Swaps in an antibody Fv against 6-carboxy-5,6,7,8-tetrahydropterin synthase

The target, 6-carboxy-5,6,7,8-tetrahydropterin synthase from Bacteroidota: MKIYSDFMISITKEFSFETAHRISNHPASCKHIHGHSYRLFVTVSADEIQENDMIIDFKELKQIINEKVIKTFDHALVLKRNDENTKLAQNIDSNIFWMEFEPTVERLLDYIRKQIQNSLAEPVFLKKLKLYETATSFGEWEK

The starting Fv: VH: QVQLQESGPGLVKPSETLSLTCTVSGLSVSNGQWHWVRQAPGKGLEWLGVIAALGKTKYNTPFTSRLTISVDTSKNQFSLKLSSVTAADTAVYYCARNDYMAEVHWGQGTLVTVSS VL: EIVLTQSPDFQSVTPKEKVTITCRASQSVRNRLHWYQQKPDQSPKLLIKHVSELESGIPSRFSGSGSGTDFTLTINSLEAEDAATYYCQQARWHPRTFGQGTKLEIK

Here is the predicted structure of the unmutated complex.
Amino acid sequence: MKIYSDFMISITKEFSFETAHRISNHPASCKHIHGHSYRLFVTVSADEIQENDMIIDFKELKQIINEKVIKTFDHALVLKRNDENTKLAQNIDSNIFWMEFEPTVERLLDYIRKQIQNSLAEPVFLKKLKLYETATSFGEWEK
Amino acid sequence: QVQLQESGPGLVKPSETLSLTCTVSGLSVSNGQWHWVRQAPGKGLEWLGVIAALGKTKYNTPFTSRLTISVDTSKNQFSLKLSSVTAADTAVYYCARNDYMAEVHWGQGTLVTVSS
Amino acid sequence: EIVLTQSPDFQSVTPKEKVTITCRASQSVRNRLHWYQQKPDQSPKLLIKHVSELESGIPSRFSGSGSGTDFTLTINSLEAEDAATYYCQQARWHPRTFGQGTKLEIK
């Protein structure tokens, strides 16, 4: 009989990235290119603590998030794919990541959730994401 | 929209290596968890193993010494190699995509017969 | 390894009747229990995930219940197209395992 099968533990790691964007249909300042220092909190869990006494190694979690999230967004300009932004991009020498939606905190969070969920190996699963756009403003997804 | 298709030889000689490829469309193979499952004729389903993003694998215990699952991102494919096959390895082989949420896309299956 | 025992192994059923298939696990799998349908010469198809969550596109006559070690798939008002083999699968314990299958035929 396994003595710890009736409880679940989660672990969280914080990441950060510097991303510029614009919200092309915004009536005010967000329609201009501007940047945020995003903070991302990634919470994962599993049904069982693994043979190595971990849910997942923090180094492995770091590798996944760096490859699937940080490399895409850190020092990038994120734009919705539309005619205005395509024209704007012709004169920009930047690392551009194109999205199908305006890159609001909600849409960034949803994209990030999908990237992480598709990259975690069973039995580890994504439990919660928190994405701060400013020190006081954040989006949150929870399983 | 996500589609999976198995390919490879339908006949393999005993003691040789069974080698199959699953071609993925509608999603990058670097974004998912990719499974192999088999079904011997007239029998139930048997899970073989999984490869996740960044190449981490887990294999069903009887196969740990004979099974290799790998990914080729340039071709958007993942593969199965099962060494030292016997007649007991004759089965329909399925590739599948599994989200931890148990959302699974399956290929059509390919019969592999192990015979002299 | 977790053994899943399904009952019955085989059942011949009349259309429009209620059909119940059980799956018993050798130890608790919590809610990590899924149901698949496999028609002859076809790939398995996910019906229900996590005991009771109906997969998109699956008819509402299918339902699932249970917890821990005892699970049930119910087909309310069986249709001819439901003739198939049904498998439960647990995904809590490595390795994931399937039940032996329950074959339904239509009278």
């Amino acid at each position: 009989m396994k003595i710890y099968s009736d409880f679940m533990i989660s672990i969280t790691k914080e990441f950060s990235f510097e991303t510029a964007h614009r919200i092309s249909n915004h009536p005010a300042s967000c329609k201009h290119i501007h940047g945020h220092s995003y903070r991302l909190f990634v919470t994962v869990s599993a049904d069982e603590i693994q043979e190595n006494d971990m849910i997942i190694d923090f180094k492995e979690l770091k590798q996944i998030i760096n490859e699937k999230v940080i490399k895409t967004f850190d020092h990038a300009l994120v734009l919705k794919r539309n005619d205005e932004n395509t024209k704007l991009a012709q004169n920009i020498d930047s690392n551009i990541f194109w999205m199908e939606f305006e890159p609001t905190v909600e849409r960034l969070l949803d994209y990030i959730r999908k990237q992480i969920q598709n990259s975690l190996a069973e039995p580890v699963f994504l439990k919660k994401l928190k994405l701060y756009e400013t020190a006081t403003s954040f989006g949150e997804w929870e399983k | 929209q996500v589609q999976l298709q198995e390919s490879g030889p339908g006949l393999v000689k005993p003691s040789e290596t069974l080698s199959l490829t699953c071609t993925v469309s509608g999603l990058s193979v670097s974004n998912g968890q990719w499974h192999w499952v088999r079904q011997a004729p007239g029998k139930g389903l048997e899970w073989l193993g999984v490869i996740a993003a960044l190449g981490k694998t887990k294999y069903n215990t009887p196969f740990t010494s004979r099974l290799t699952i790998s990914v080729d991102t340039s071709k958007n494919q993942f593969s199965l190699k099962l060494s030292s096959v016997t007649a007991a390895d004759t089965a329909v082989y399925y590739c599948a995509r599994n989200d931890y949420m148990a959302e699974v896309h399956w290929g059509q299956g390919t019969l592999v017969t192990v015979s002299s | 390894e977790i053994v899943l025992t399904q009952s019955p192994d085989f059942q011949s059923v009349t259309p429009k009747e209620k059909v119940t298939i059980t799956c018993r696990a050798s130890q608790s799998v919590r809610n990590r229990l899924h149901w698949y349908q496999q028609k002859p010469d076809q790939s398995p198809k996910l019906l229900i995930k996590h005991v009771s969550e109906l997969e998109s596109g699956i008819p509402s006559r299918f339902s699932g219940s249970g917890s821990g070690t005892d699970f049930t798939l119910t087909i309310n008002s069986l249709e001819a197209e439901d003739a198939a083999t049904y498998y439960c699968q647990q995904a809590r314990w490595h390795p994931r395992t399937f039940g032996q299958g329950t074959k339904l035929e239509i009278k």

The site includes helical residues from E60 to K68, the stretch from N118 to F125, and loop residues such as D47, E48 and K143. Binder residues are marked VH or VL, and unmarked residues are the target's. Numbering is sequential along each chain. The structures, and every gain or loss in binding, come from a model's calculations rather than from measurement. Each candidate is compared with the parent, the best design so far.

1. What follows from VH N31F/Y100D? Prediction: the pair is tolerated, with no clear change. VH F31 rests against K68 and Q115, which the asparagine only grazes, while VH D100 trades the tyrosine's packing on F125 for a salt bridge to K143. The swaps may each be neutral or may cancel. The starting Fv remains the parent.

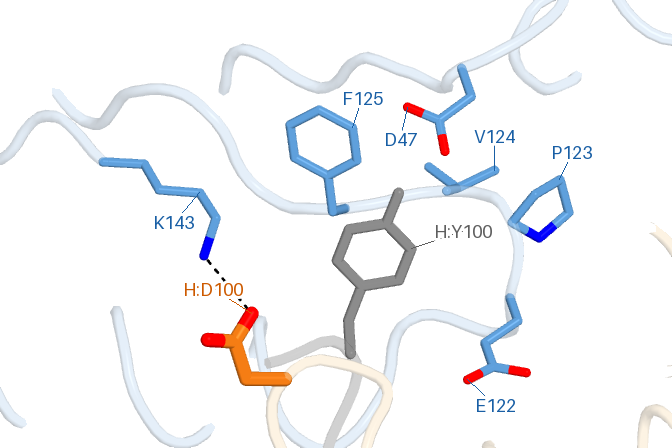
VH Y100D near target F125 and K143, with the old side chain gray, the new one orange and target residues blue. Throughout, dashed lines are the polar contacts of just the one model drawn; the text follows the consensus of the predictions, so the two can differ.

2. How does VH G32W fare? Prediction: it is expected to hurt. The glycine makes only faint contact with N118, and with tryptophan there the model cannot place the binder reliably. The large ring may be hard to accommodate among this parent's side chains. The swap is set aside.

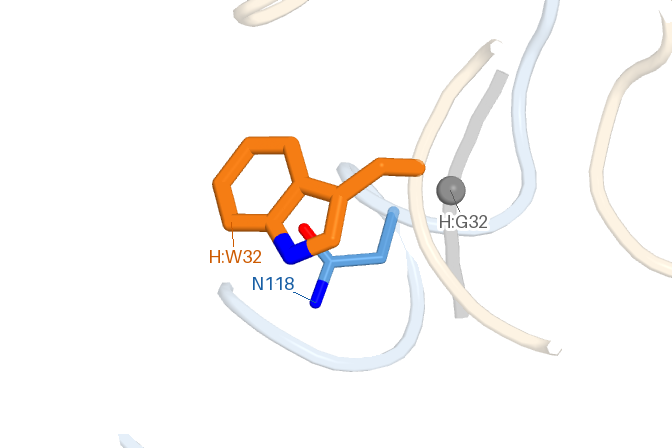
VH G32W beside target N118.

3. What does VH A53T do? Prediction: it is neither favored nor disfavored. Threonine keeps the alanine's contact with S119, adds hydrogen bonds to that residue's backbone and side chain, and reaches K68. These extra contacts bring no clear computed gain, so the parent stands.

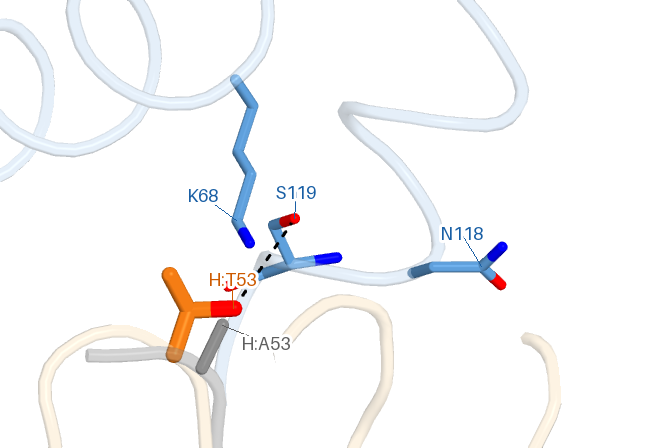
VH A53T with target K68, N118 and S119.

4. What about VH G32W/N98S? Prediction: this is a better predicted binder, and it becomes the parent. VH W32 lies against N118 with a hydrogen bond between their backbones, and VH S98 hydrogen-bonds to E122, which the asparagine scarcely reaches. VH Q33 and VH M101 also gain contacts with E122, while VH R97 loses its bond to N118. Since the tryptophan alone is disfavored, the smaller serine may let the loops settle around it, but the serine is never tested alone.

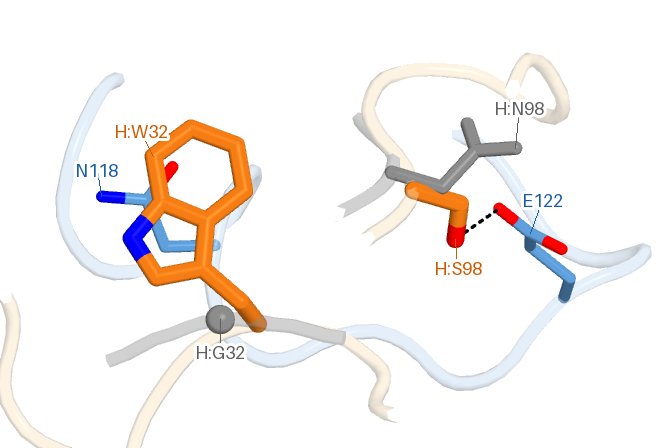
VH G32W/N98S with target N118 and E122.

5. Where does VH A53R lead? Prediction: it is very damaging. The alanine sits against S119, whereas the arginine candidate has no dependable pose. With threonine tolerated earlier, the likely problem is a long, charged side chain in a spot suited to small ones. The alanine stays.

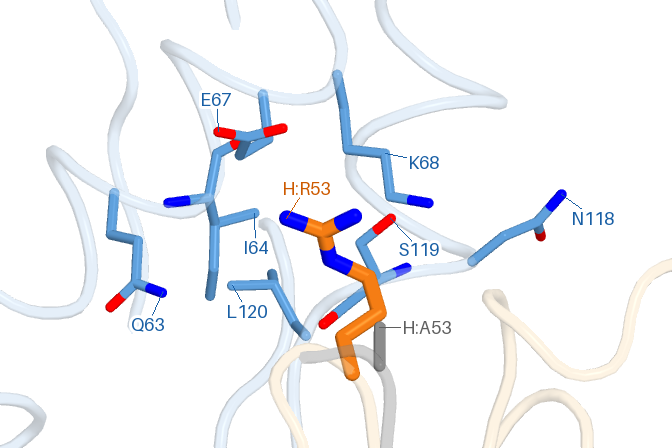
VH A53R laid onto the parent's pose, near target E67, K68 and S119.

6. And VH S98R? Prediction: the calculation strongly disfavors it. Arginine could in principle replace the serine's hydrogen bond to E122 with a salt bridge, but no trustworthy complex emerges. Lack of room probably outweighs the attraction of opposite charges, and the serine is kept.

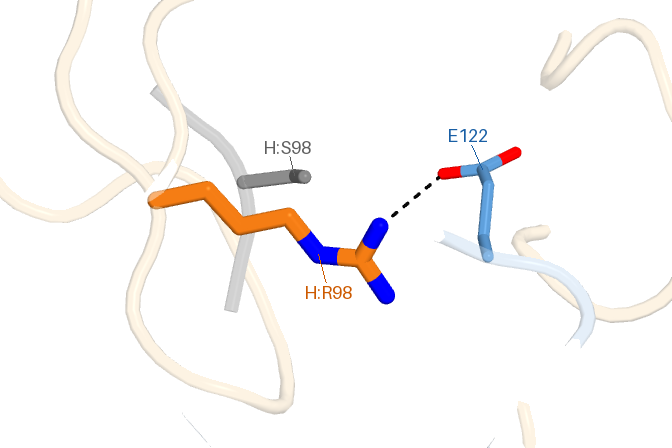
VH S98R beside target E122.

7. What comes of VH S30K/VL R32Q? Prediction: the candidate is a poorer predicted binder and is dropped. VH K30 keeps the serine's backbone hydrogen bond to K68, but VL Q32 loses the arginine's salt bridge and packing with D47. VH Y100 also leaves K143, and VH M101 shifts from F125 to P123. The lost charge pair is a plausible cause, though neither swap is isolated.

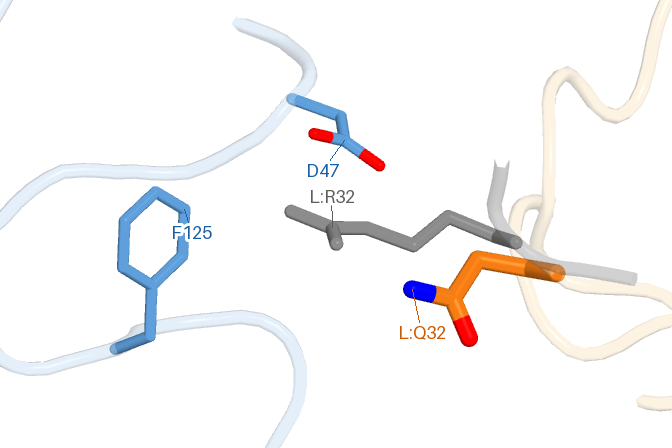
VL R32Q with target D47 and F125.

8. How does VH M101Q compare? Prediction: it is expected to hurt badly. Methionine lies against E122 and F125, and its backbone hydrogen-bonds to E122. Glutamine is similar in length but polar, and it leaves the binder's placement uncertain, suggesting that nonpolar packing matters here. The parent is unchanged.

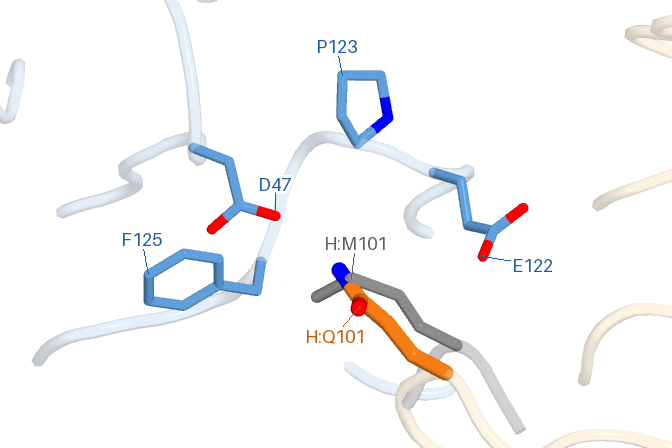
VH M101Q among target D47, E122, P123 and F125.

9. What happens with VH Y100V? Prediction: this is a far poorer predicted binder. The parent's tyrosine contacts both F125 and K143, and with valine the model finds no convincing arrangement. A short, branched side chain probably cannot reach those partners. The tyrosine stays.

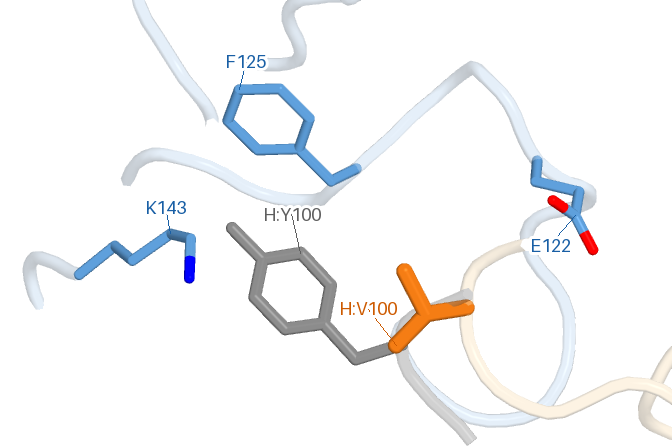
VH Y100V with target E122, F125 and K143.

10. And VH Y100M, at the same position? Prediction: it is disfavored and is not kept. Methionine loses F125 and only brushes K143, although VH M101 gains contact with P123. The position seems to need a firm partner, through ring packing or perhaps the salt bridge that aspartate makes in candidate 1.

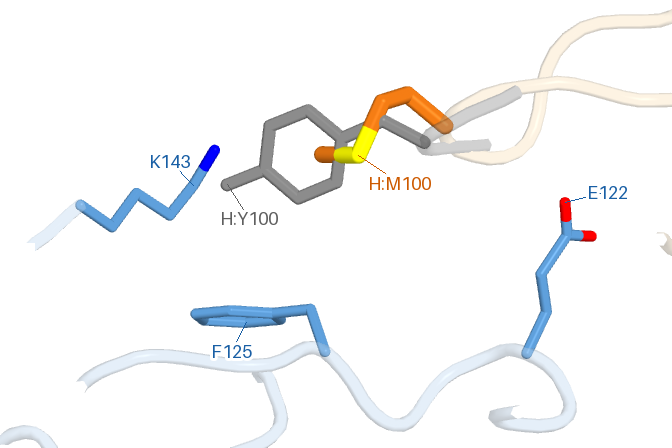
VH Y100M with target E122, F125 and K143.

11. What is the effect of VL R96K? Prediction: it is advantageous, and the candidate becomes the parent. Lysine forms a salt bridge to E122 just as arginine does, while packing is lost between VH Q33 and E122 and between VH M101 and F125. The contacts do not explain the gain.

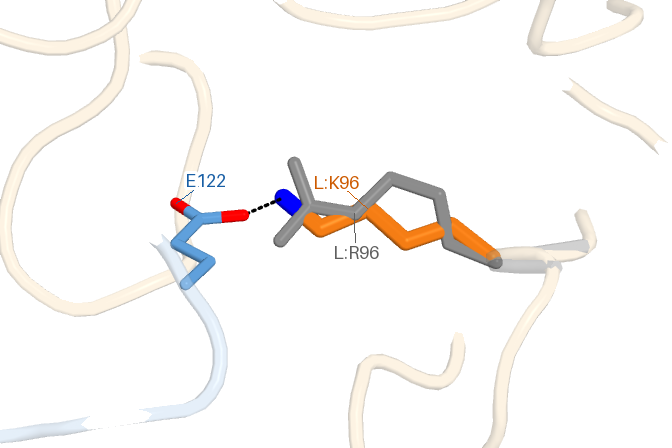
VL R96K beside target E122.

12. What if the swap is VL K96Y? Prediction: it is strongly disfavored. Tyrosine cannot supply the lysine's salt bridge to E122, and the modelled complex becomes unreliable. Both lysine and arginine make that bridge, so positive charge appears important, though the ring's bulk may also count. The lysine is retained.

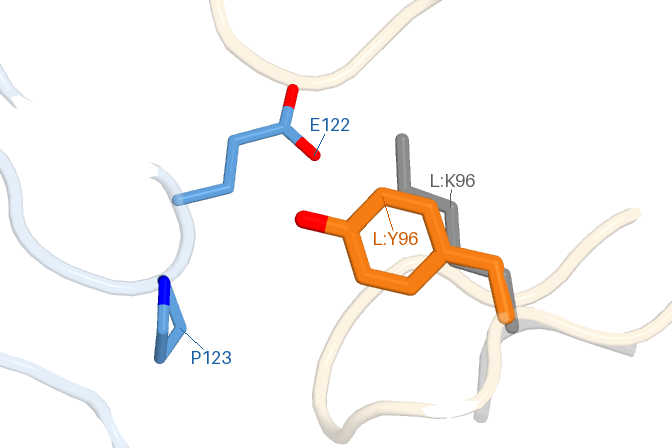
VL K96Y laid onto the parent's pose, near target E122 and P123.

13. How does VH W34S/L54F turn out? Prediction: the pair is highly damaging and is dropped. In the parent, VH L54 nestles against Q63, I64 and E67, while VH W34 has no consistent target contact. The candidate has no credible pose. Removing the tryptophan may undermine its loop, or phenylalanine may crowd the helix, and these effects cannot be separated.

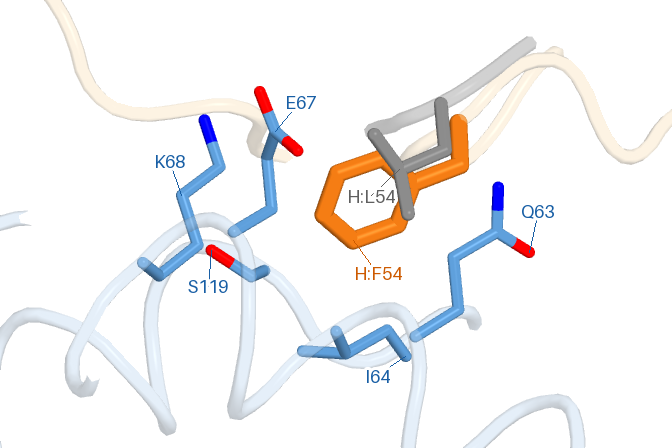
VH L54F laid onto the parent's pose, near target Q63, I64 and E67.

14. What does VH E103L bring? Prediction: it is expected to hurt. The swap removes a negative charge close to E122, but leucine finds no steady target partner, though VH M101 regains F125. These contacts do not account for the loss. The glutamate, which may help shape its own loop, stays.

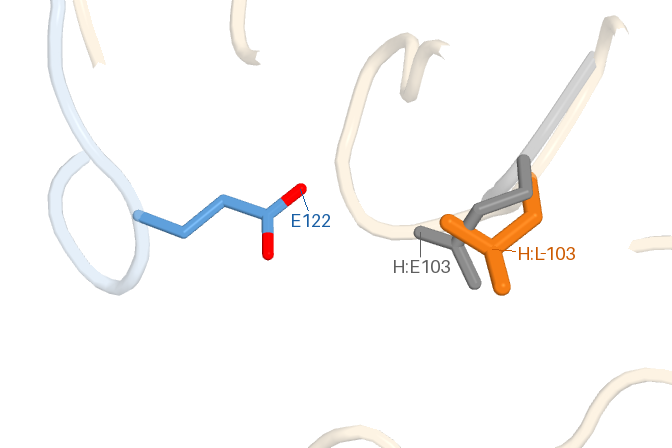
VH E103L near target E122.

15. What of VH Q33N? Prediction: it is expected to help, and it is carried forward. Glutamine hydrogen-bonds to the backbone at N118 and L120. Asparagine bonds to the backbone at L120 and E122 and also presses against E122, while VH M101 picks up P123. The shorter amide seems to match this loop better.

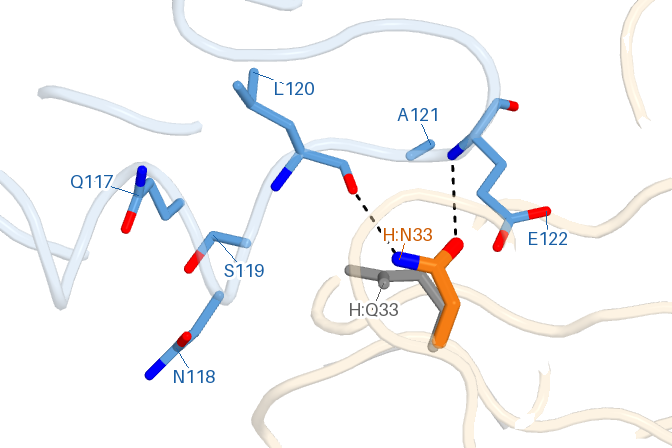
VH Q33N along target residues Q117 to E122.

16. How does VH W32T/VL W93E do? Prediction: the calculation disfavors it, so the parent stands. VH T32 preserves the tryptophan's backbone bond and packing with N118. VL E93 gains a hydrogen bond to Y4 but replaces ring packing on E48 with a nearby like charge. Elsewhere, VL R30 meets M8, VL H94 meets E122, and VH M101 moves from P123 to F125. Repulsion from E48 is a reasonable suspect, but either swap could contribute.

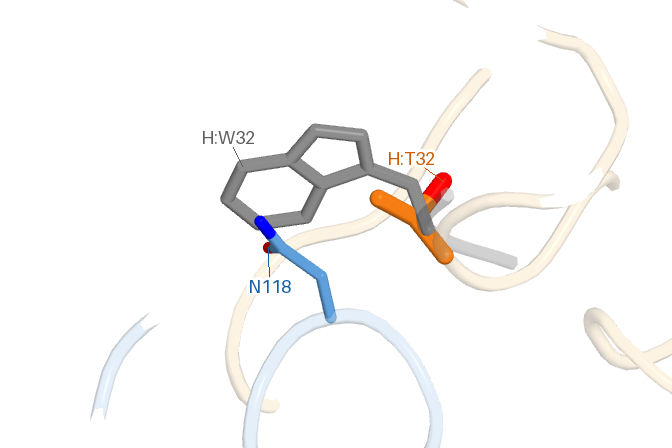
VH W32T beside target N118.

The best design is candidate 15, which carries VH G32W/Q33N/N98S and VL R96K. It is a far better predicted binder than the start, with a confidently modelled interface.

Its sequence: VH: QVQLQESGPGLVKPSETLSLTCTVSGLSVSNWNWHWVRQAPGKGLEWLGVIAALGKTKYNTPFTSRLTISVDTSKNQFSLKLSSVTAADTAVYYCARSDYMAEVHWGQGTLVTVSS VL: EIVLTQSPDFQSVTPKEKVTITCRASQSVRNRLHWYQQKPDQSPKLLIKHVSELESGIPSRFSGSGSGTDFTLTINSLEAEDAATYYCQQARWHPKTFGQGTKLEIK

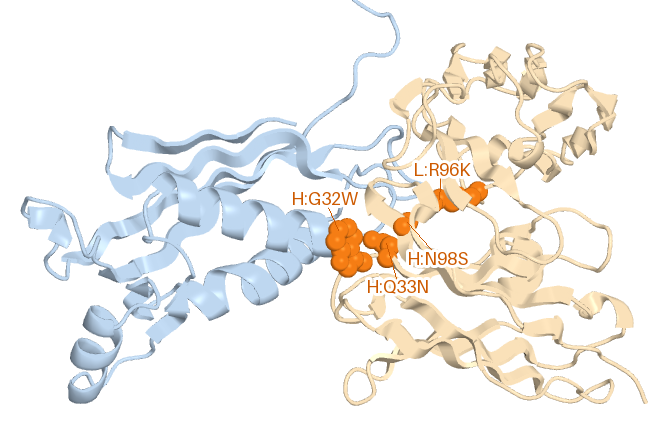
The whole final complex, with the target pale blue, the binder pale orange and side chains that differ from the start as orange spheres.

What does this target want from a binder? The predictions favor a close fit along N118 to P123, centered on E122. That means a short amide at VH 33 for the target's backbone, a small hydrogen-bonding serine at VH 98, nonpolar methionine at VH 101, and a positive charge, preferably lysine, at VL 96. Tryptophan at VH 32 is favored alongside VH S98 but not alone, and tyrosine at VH 100 covers F125 and K143.

Around this center, the favored design keeps a small residue at VH 53 and glutamate at VH 103. With less certainty, because the evidence comes from paired swaps, the predictions support VH L54 on the helix, VH W34 within the binder, VL R32 at D47 and VL W93 on E48. They argue against arginine at VH 53 or VH 98, valine or methionine at VH 100, polar glutamine at VH 101, and removing the positive charges that face the target's acidic loops.